Client: The target is the bacterial addiction module toxin RelE.

Target sequence: MEIITKTQFEKDIKKLKKRRKDFPKLEVILQKLISGEGLEGSYRTHPLVGNWRPCWELHIEPDWLLIYYLDIEADQLILYRSGTHSDLF

Starting minibinder: SARKRAIKSMVFLGAYFPGLFERIMARLTRESRAAARKLASEMLEEILEQEEEGVEDDEELRRGKKRLKKRVKRLLRRLGA

Folding the sequences together gives this model.
């Protein structure tokens, strides 16, 4: 699976590192997305609408989100953003 | 280009997410390794510059930067000449 990080995602990750977020939690989720493994319901994964189509959102923690696009036919994962609701919206 | 973006993405992920490192190394071709090594070297240079300018007194942030530096050096070693 090809994995693409948007430039803003990379900036978001650096910011989250300074906030000392629990990166192992995000890493577990990335490994599941890459493997095609199902996601637990607690992540509350759902599609986004409007300008965010066709992206999806999941909750790493209640106020820590990942916005991504998983194109199974193209075998590609695109990582758009990660942060709090206030960071992203 | 799309290929350059993909190589940059793999270097970034390898540096920040050590559990993905082996997956990333398995996807690199010999040509992509040279490009990845150059990008990882640039990342290390940025880290070293920030250390020289470092006014950050937070011990946990300093430790996090040291771990990042170690991972980038490991990535460079595995991308090896």
């Amino acid at each position: 699976m090809e994995i693409i990080t948007k430039t803003q995602f990379e900036k978001d990750i650096k910011k989250l590192k300074k906030r000392r977020k629990d990166f192992p939690k995000l890493e577990v989720i990335l490994q599941k997305l890459i493997s095609g493994e199902g996601l637990e319901g607690s992540y509350r994964t759902h599609p986004l609408v409007g300008n965010w189509r066709p992206c999806w959102e999941l909750h790493i923690e209640p106020d820590w989100l990942l916005i991504y696009y998983l194109d199974i036919e193209a075998d590609q994962l695109i990582l758009y953003r990660s942060g709090t609701h206030s960071d992203l919206f | 280009s799309a290929r350059k973006r993909a190589i940059k993405s793999m270097v970034f992920l390898g540096a920040y997410f050590p559990g993905l490192f082996e997956r990333i190394m398995a996807r690199l071709t010999r040509e992509s390794r040279a490009a990845a090594r150059k990008l990882a070297s640039e990342m290390l240079e940025e880290i070293l510059e920030q250390e020289e300018e470092g006014v950050e007194d937070d011990e946990e942030l300093r430790r996090g930067k040291k771990r990042l530096k170690k991972r980038v050096k490991r990535l460079l070693r595995r991308l090896g000449a």

Consultant: The structures here are computed rather than measured, so every effect on binding is a prediction.

Client: The first candidate is R5K. In binder helix 1, R5 packs against target I4, hydrogen-bonds to T7 and the T5 backbone, and forms a salt bridge with E10. Is the substitution affinity-enhancing, affinity-reducing or affinity-neutral?

Consultant: Affinity-neutral, by prediction, so the parent sequence stays. Lysine keeps those contacts except the hydrogen bond to target T7, which therefore seems dispensable.

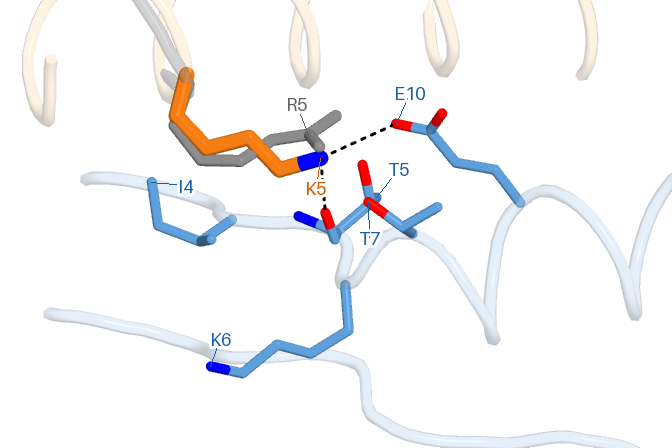
R5K beside target I4, T5, K6, T7 and E10, with the old side chain gray, the new one orange and target residues blue. Only one of the repeated predictions is pictured each time, with dashes for its possible hydrogen bonds; only those that persist from model to model count as bonds in the text.

Client: Binder R27, in helix 2, lies against target M1 and hydrogen-bonds to its backbone, while binder loop residue D58 forms a salt bridge with target R20. Does R27G/D58G reduce the binder's hold?

Consultant: No, the predicted hold is about the same, and neither substitution is kept. Both glycines lack steady target contacts, and binder L61 also loses target R20. These interactions apparently contribute little.

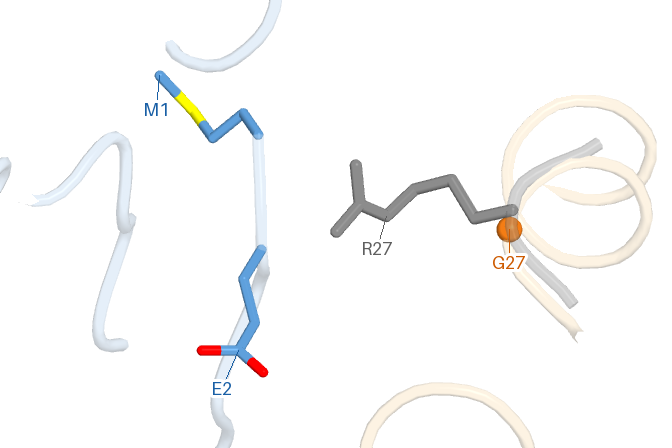
R27G with target M1 and E2.

Client: Would D58Q alone, removing the charge that pairs with target R20, hurt how the binder sticks?

Consultant: No real effect is expected, and the parent sequence stands. The salt bridge disappears, as does binder L61's contact with target R20. Both glycine and glutamine are tolerated, suggesting that this ion pair is optional.

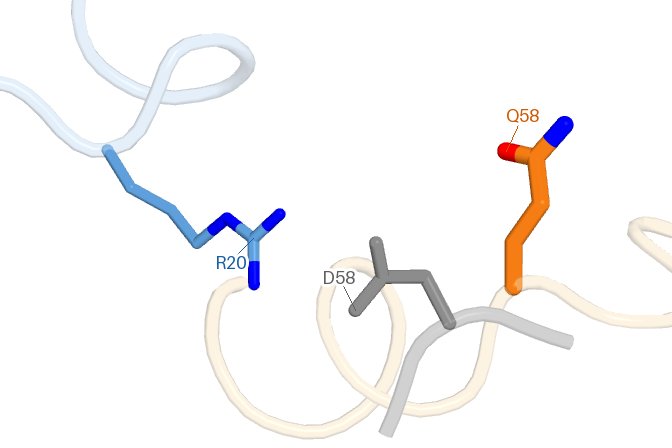
D58Q with target R20.

Client: Binder G80, in helix 4, has no lasting contact with the target. Rate G80N: helps, hurts or neutral?

Consultant: Neutral in the prediction, and not adopted. Asparagine makes no steady contact either, probably because this end of the chain lies away from the interface.

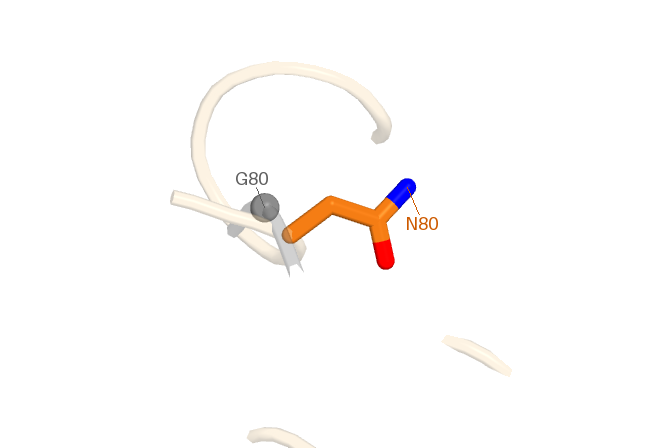
G80N, with no target residue near enough to draw.

Client: Binder loop residue F17 nestles against target F23, L26, E27 and L30. How would you categorise F17H?

Consultant: Strongly affinity-reducing, by prediction. The binder adopts a different pose, with H17 against target W56. The smaller, more polar histidine is probably a poor replacement for phenylalanine on that largely hydrophobic patch.

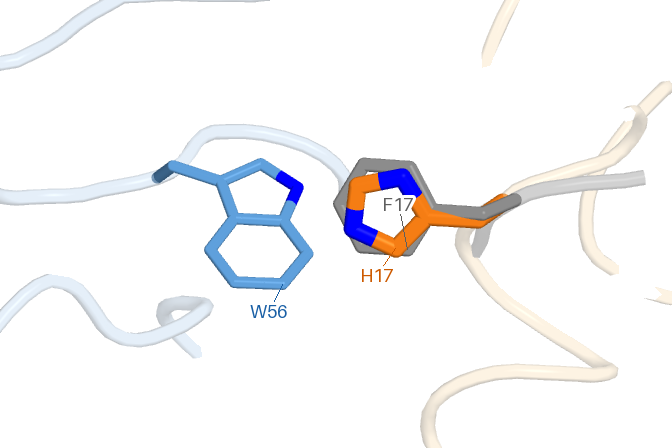
F17H with target W56, the parent superimposed on the candidate.

Client: S9L/F17R changes that same phenylalanine along with binder S9, in helix 1. The serine touches target I4 and T5 and hydrogen-bonds to both the backbone and side chain of T5. Does the pair reduce the hold?

Consultant: Yes, the predicted hold is greatly reduced. The pose changes, and neither new residue finds a steady partner. Leucine cannot make serine's side-chain hydrogen bonds, and arginine brings charge to a hydrophobic patch, but this candidate cannot separate their effects.

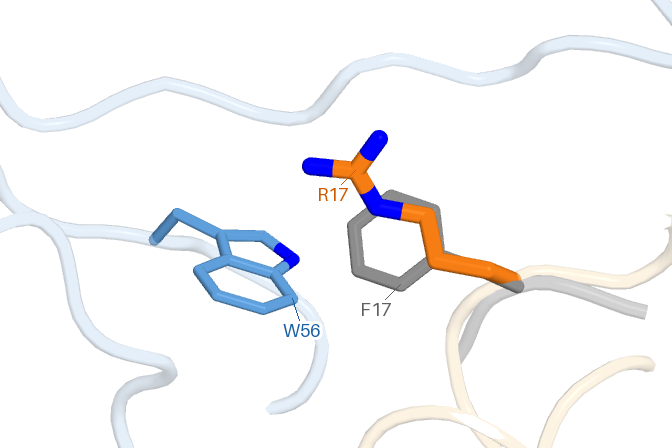
F17R from S9L/F17R with target W56, the parent superimposed on the candidate.

Client: Would F17R by itself, replacing the ring against target F23, L26, E27 and L30, hurt binding?

Consultant: Yes, it is predicted to hurt badly. R17 ends up against target I72 in a different pose. This substitution is damaging enough alone, probably through lost hydrophobic packing, so the effect of S9L remains unknown.

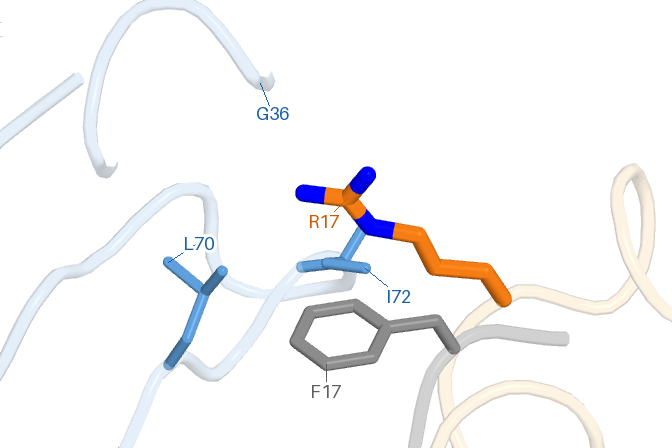
F17R with target G36, L70 and I72, the parent superimposed on the candidate.

Client: Binder L13, in helix 1, rests on I3 and T5 of a target strand. After L13H, does the binder bind more or less avidly?

Consultant: Far less avidly, the prediction suggests, so the parent sequence is still the starting one. No reliable binding arrangement emerges. Leucine probably provides a close nonpolar fit against the strand that a flat, polar ring cannot reproduce.

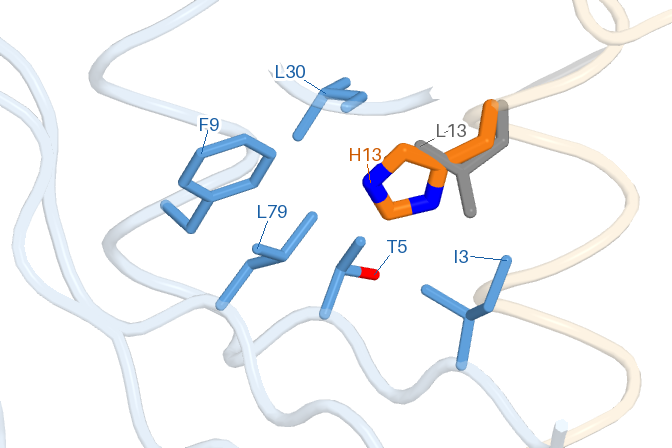
L13H placed on the parent's pose, with target I3, T5, F9, L30 and L79.

Client: Binder K8, in helix 1, forms a salt bridge with target E10, while binder I24, in helix 2, has no steady target contact. Does K8A/I24V help, hurt or do neither?

Consultant: It helps predicted binding and becomes the parent sequence. A8 only grazes target E10, and V24 still has no steady partner on the target. The contacts do not explain the gain. Alanine may favor the helix, or valine may adjust the binder's internal packing, but neither can be credited alone.

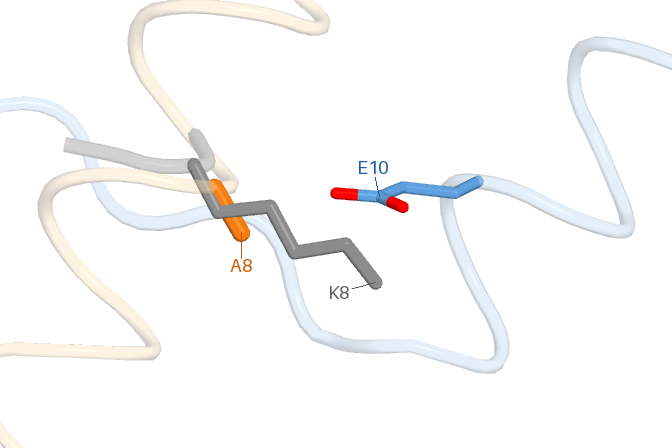
K8A with target E10.

Client: In this parent, binder R5 bonds with target T5, T7 and E10, and binder F12, also in helix 1, leans on target E10 and I13. Which category fits R5A/F12Y?

Consultant: Affinity-reducing, by a large predicted margin. The binder shifts pose, leaving A5 without steady contact and Y12 against target P47. Losing the long side chain at position 5, adding a hydroxyl at 12, or both could be responsible.

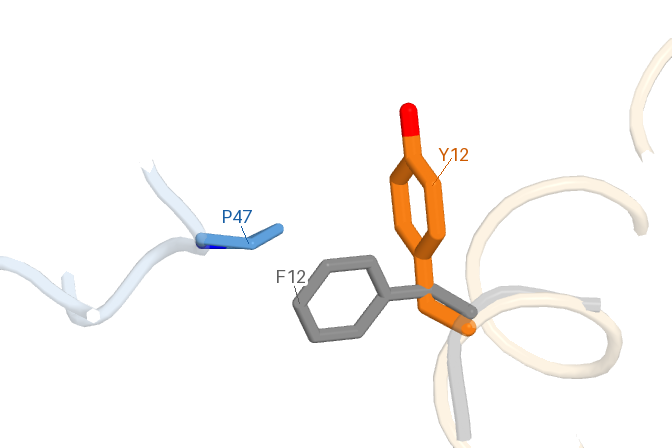
F12Y with target P47, the parent superimposed on the candidate.

Client: Does F12H, changing only the ring that meets target E10 and I13, loosen the hold?

Consultant: Yes, the computed hold is much weaker, and the binder cannot be placed with confidence. An aromatic ring alone seems insufficient. Target I13 and the carbon stretch of E10 probably suit the more hydrophobic phenylalanine.

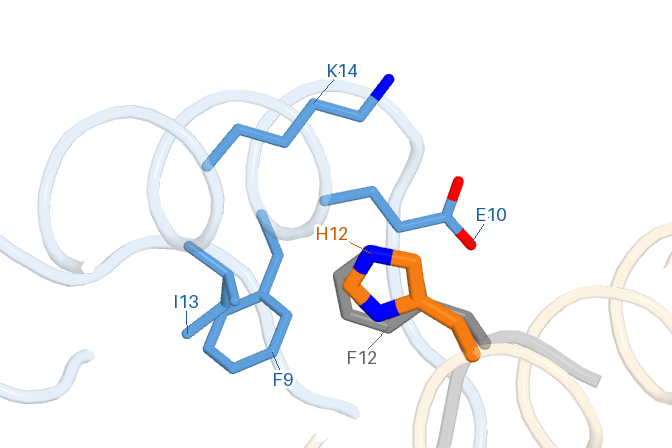
F12H with target F9, E10, I13 and K14.

Client: Binder L13 contacts target I3 and T5, and the backbone of binder G19, in helix 2, hydrogen-bonds to target E27. Would L13P/G19S hurt how the binder sticks?

Consultant: Yes, it is expected to hurt severely, with no dependable pose. Proline could disrupt helix 1 while removing leucine's packing, which fits the sensitivity seen with L13H. Serine might also crowd the site, but its share is unresolved.

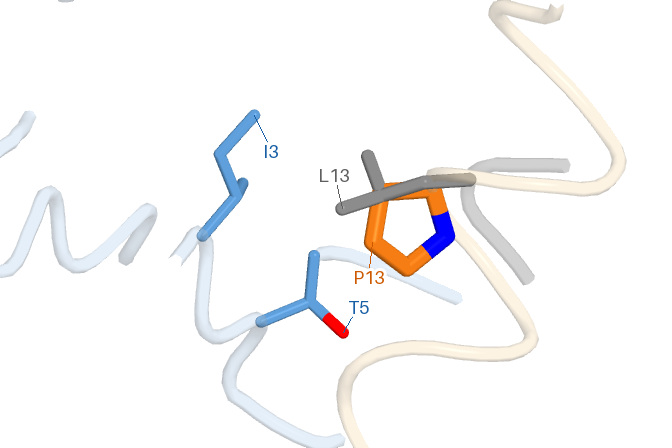
L13P with target I3 and T5.

Client: Binder L61, in helix 4, lies against target K18 and R20. Is binding more or less avid after L61D?

Consultant: Apparently neither; predicted binding is about unchanged, and leucine stays. D61 forms salt bridges with both target residues. Their benefit may be offset by lost packing and the cost of taking water away from charged groups.

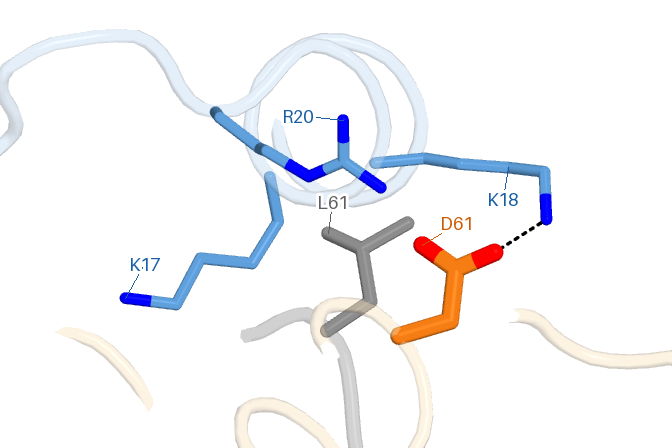
L61D with target K17, K18 and R20.

Client: Binder L20, in helix 2, sits against target Q31. How do you rate L20N?

Consultant: It hurts predicted binding greatly, and no trustworthy pose remains. Although target Q31 is polar, its helical neighbors L30 and I34 are hydrophobic, so leucine probably covers this surface better than a small amide can.

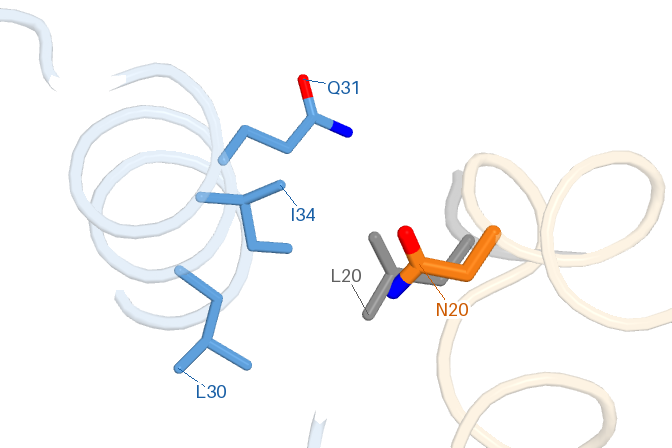
L20N placed on the parent's pose, with target L30, Q31 and I34.

Client: Binder R71, in helix 4, sits near the similarly charged target K17, while binder F17 covers target F23, L26, E27 and L30. How would you categorise F17R/R71Q?

Consultant: Strongly affinity-reducing in the prediction, so the parent sequence stays. The pose changes, with binder R17 again on target I72 and Q71 lacking steady contact. This resembles F17R alone, suggesting that any relief of charge repulsion cannot make up for the missing phenylalanine.

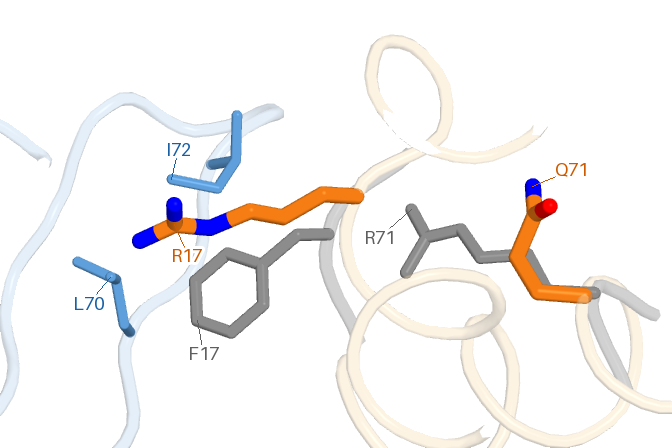
F17R/R71Q with target L70 and I72, the parent superimposed on the candidate.

Client: Binder R5 hydrogen-bonds to target T7 and the T5 backbone, and pairs with E10. Does R5F reduce the hold?

Consultant: No, the predicted hold becomes firmer, and R5F joins the parent sequence. F5 gives up those polar bonds and packs against target I4. Binder A6 now touches target E2, binder L13 reaches target L79, and the backbone of binder L20 hydrogen-bonds to target E27.

Meanwhile, binder D58 and L61 lose target R20 and K18 respectively, and binder R71 no longer sits close to target K17. Hydrophobic packing on the strand may let the binder settle better, though the gain could come from several of these changes.

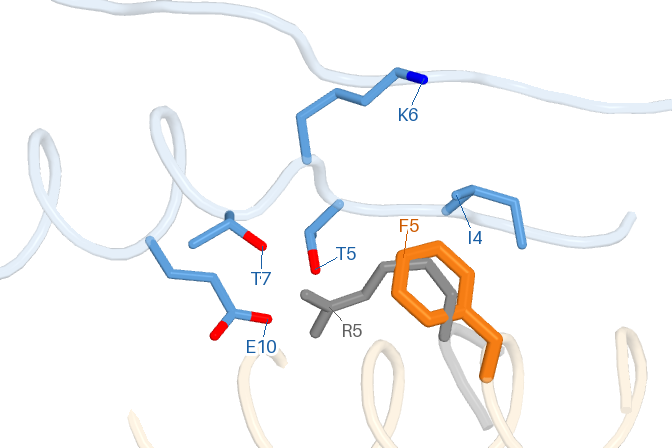
R5F with target I4, T5, K6, T7 and E10.

Client: Which design is best overall?

Consultant: The one carrying R5F/K8A/I24V. Its predicted binding is far better than that of the starting design, and its interface is modelled with confidence.

Final sequence: SARKFAIASMVFLGAYFPGLFERVMARLTRESRAAARKLASEMLEEILEQEEEGVEDDEELRRGKKRLKKRVKRLLRRLGA

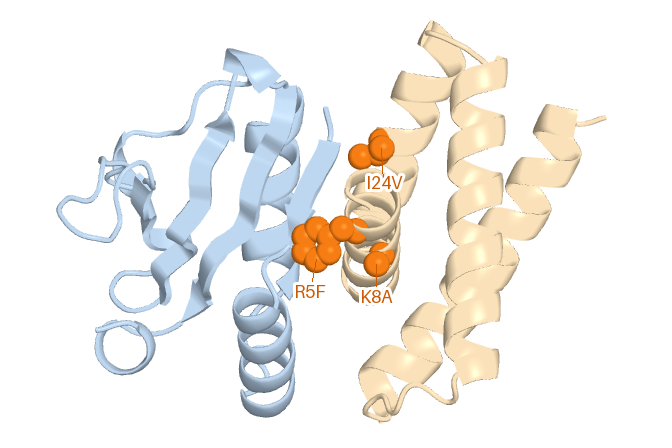
The final complex, with the target pale blue, the binder pale orange and the R5F/K8A/I24V side chains as orange spheres.

Client: What does this target want from a binder?

Consultant: The predictions favor hydrophobic coverage of the target's first strand and neighboring helices. On the binder, that means phenylalanine at 5 against target I4, phenylalanine at 12 against target E10 and I13, and leucine at 13 against target I3, T5 and L79. It also means phenylalanine at 17 on target F23, L26, E27 and L30, and leucine at 20 on target L30, Q31 and I34. Binder Y16 adds packing on target I13, K17 and F23, though no substitution tests it.

Hydrogen bonds accompany this packing: binder S9 to target T5, the backbones of binder G19 and L20 to target E27, and binder R23 to target Q31. Their individual worth is not isolated, just as binder A8 and V24 are supported only as a pair.

The predictions disfavor histidine at binder positions 12, 13 and 17, arginine at 17 and asparagine at 20, and proline in helix 1 is a likely hazard. Making or breaking salt bridges to target K18 and R20 changes little, so preserving the nonpolar fit appears to matter more than adding charge pairs.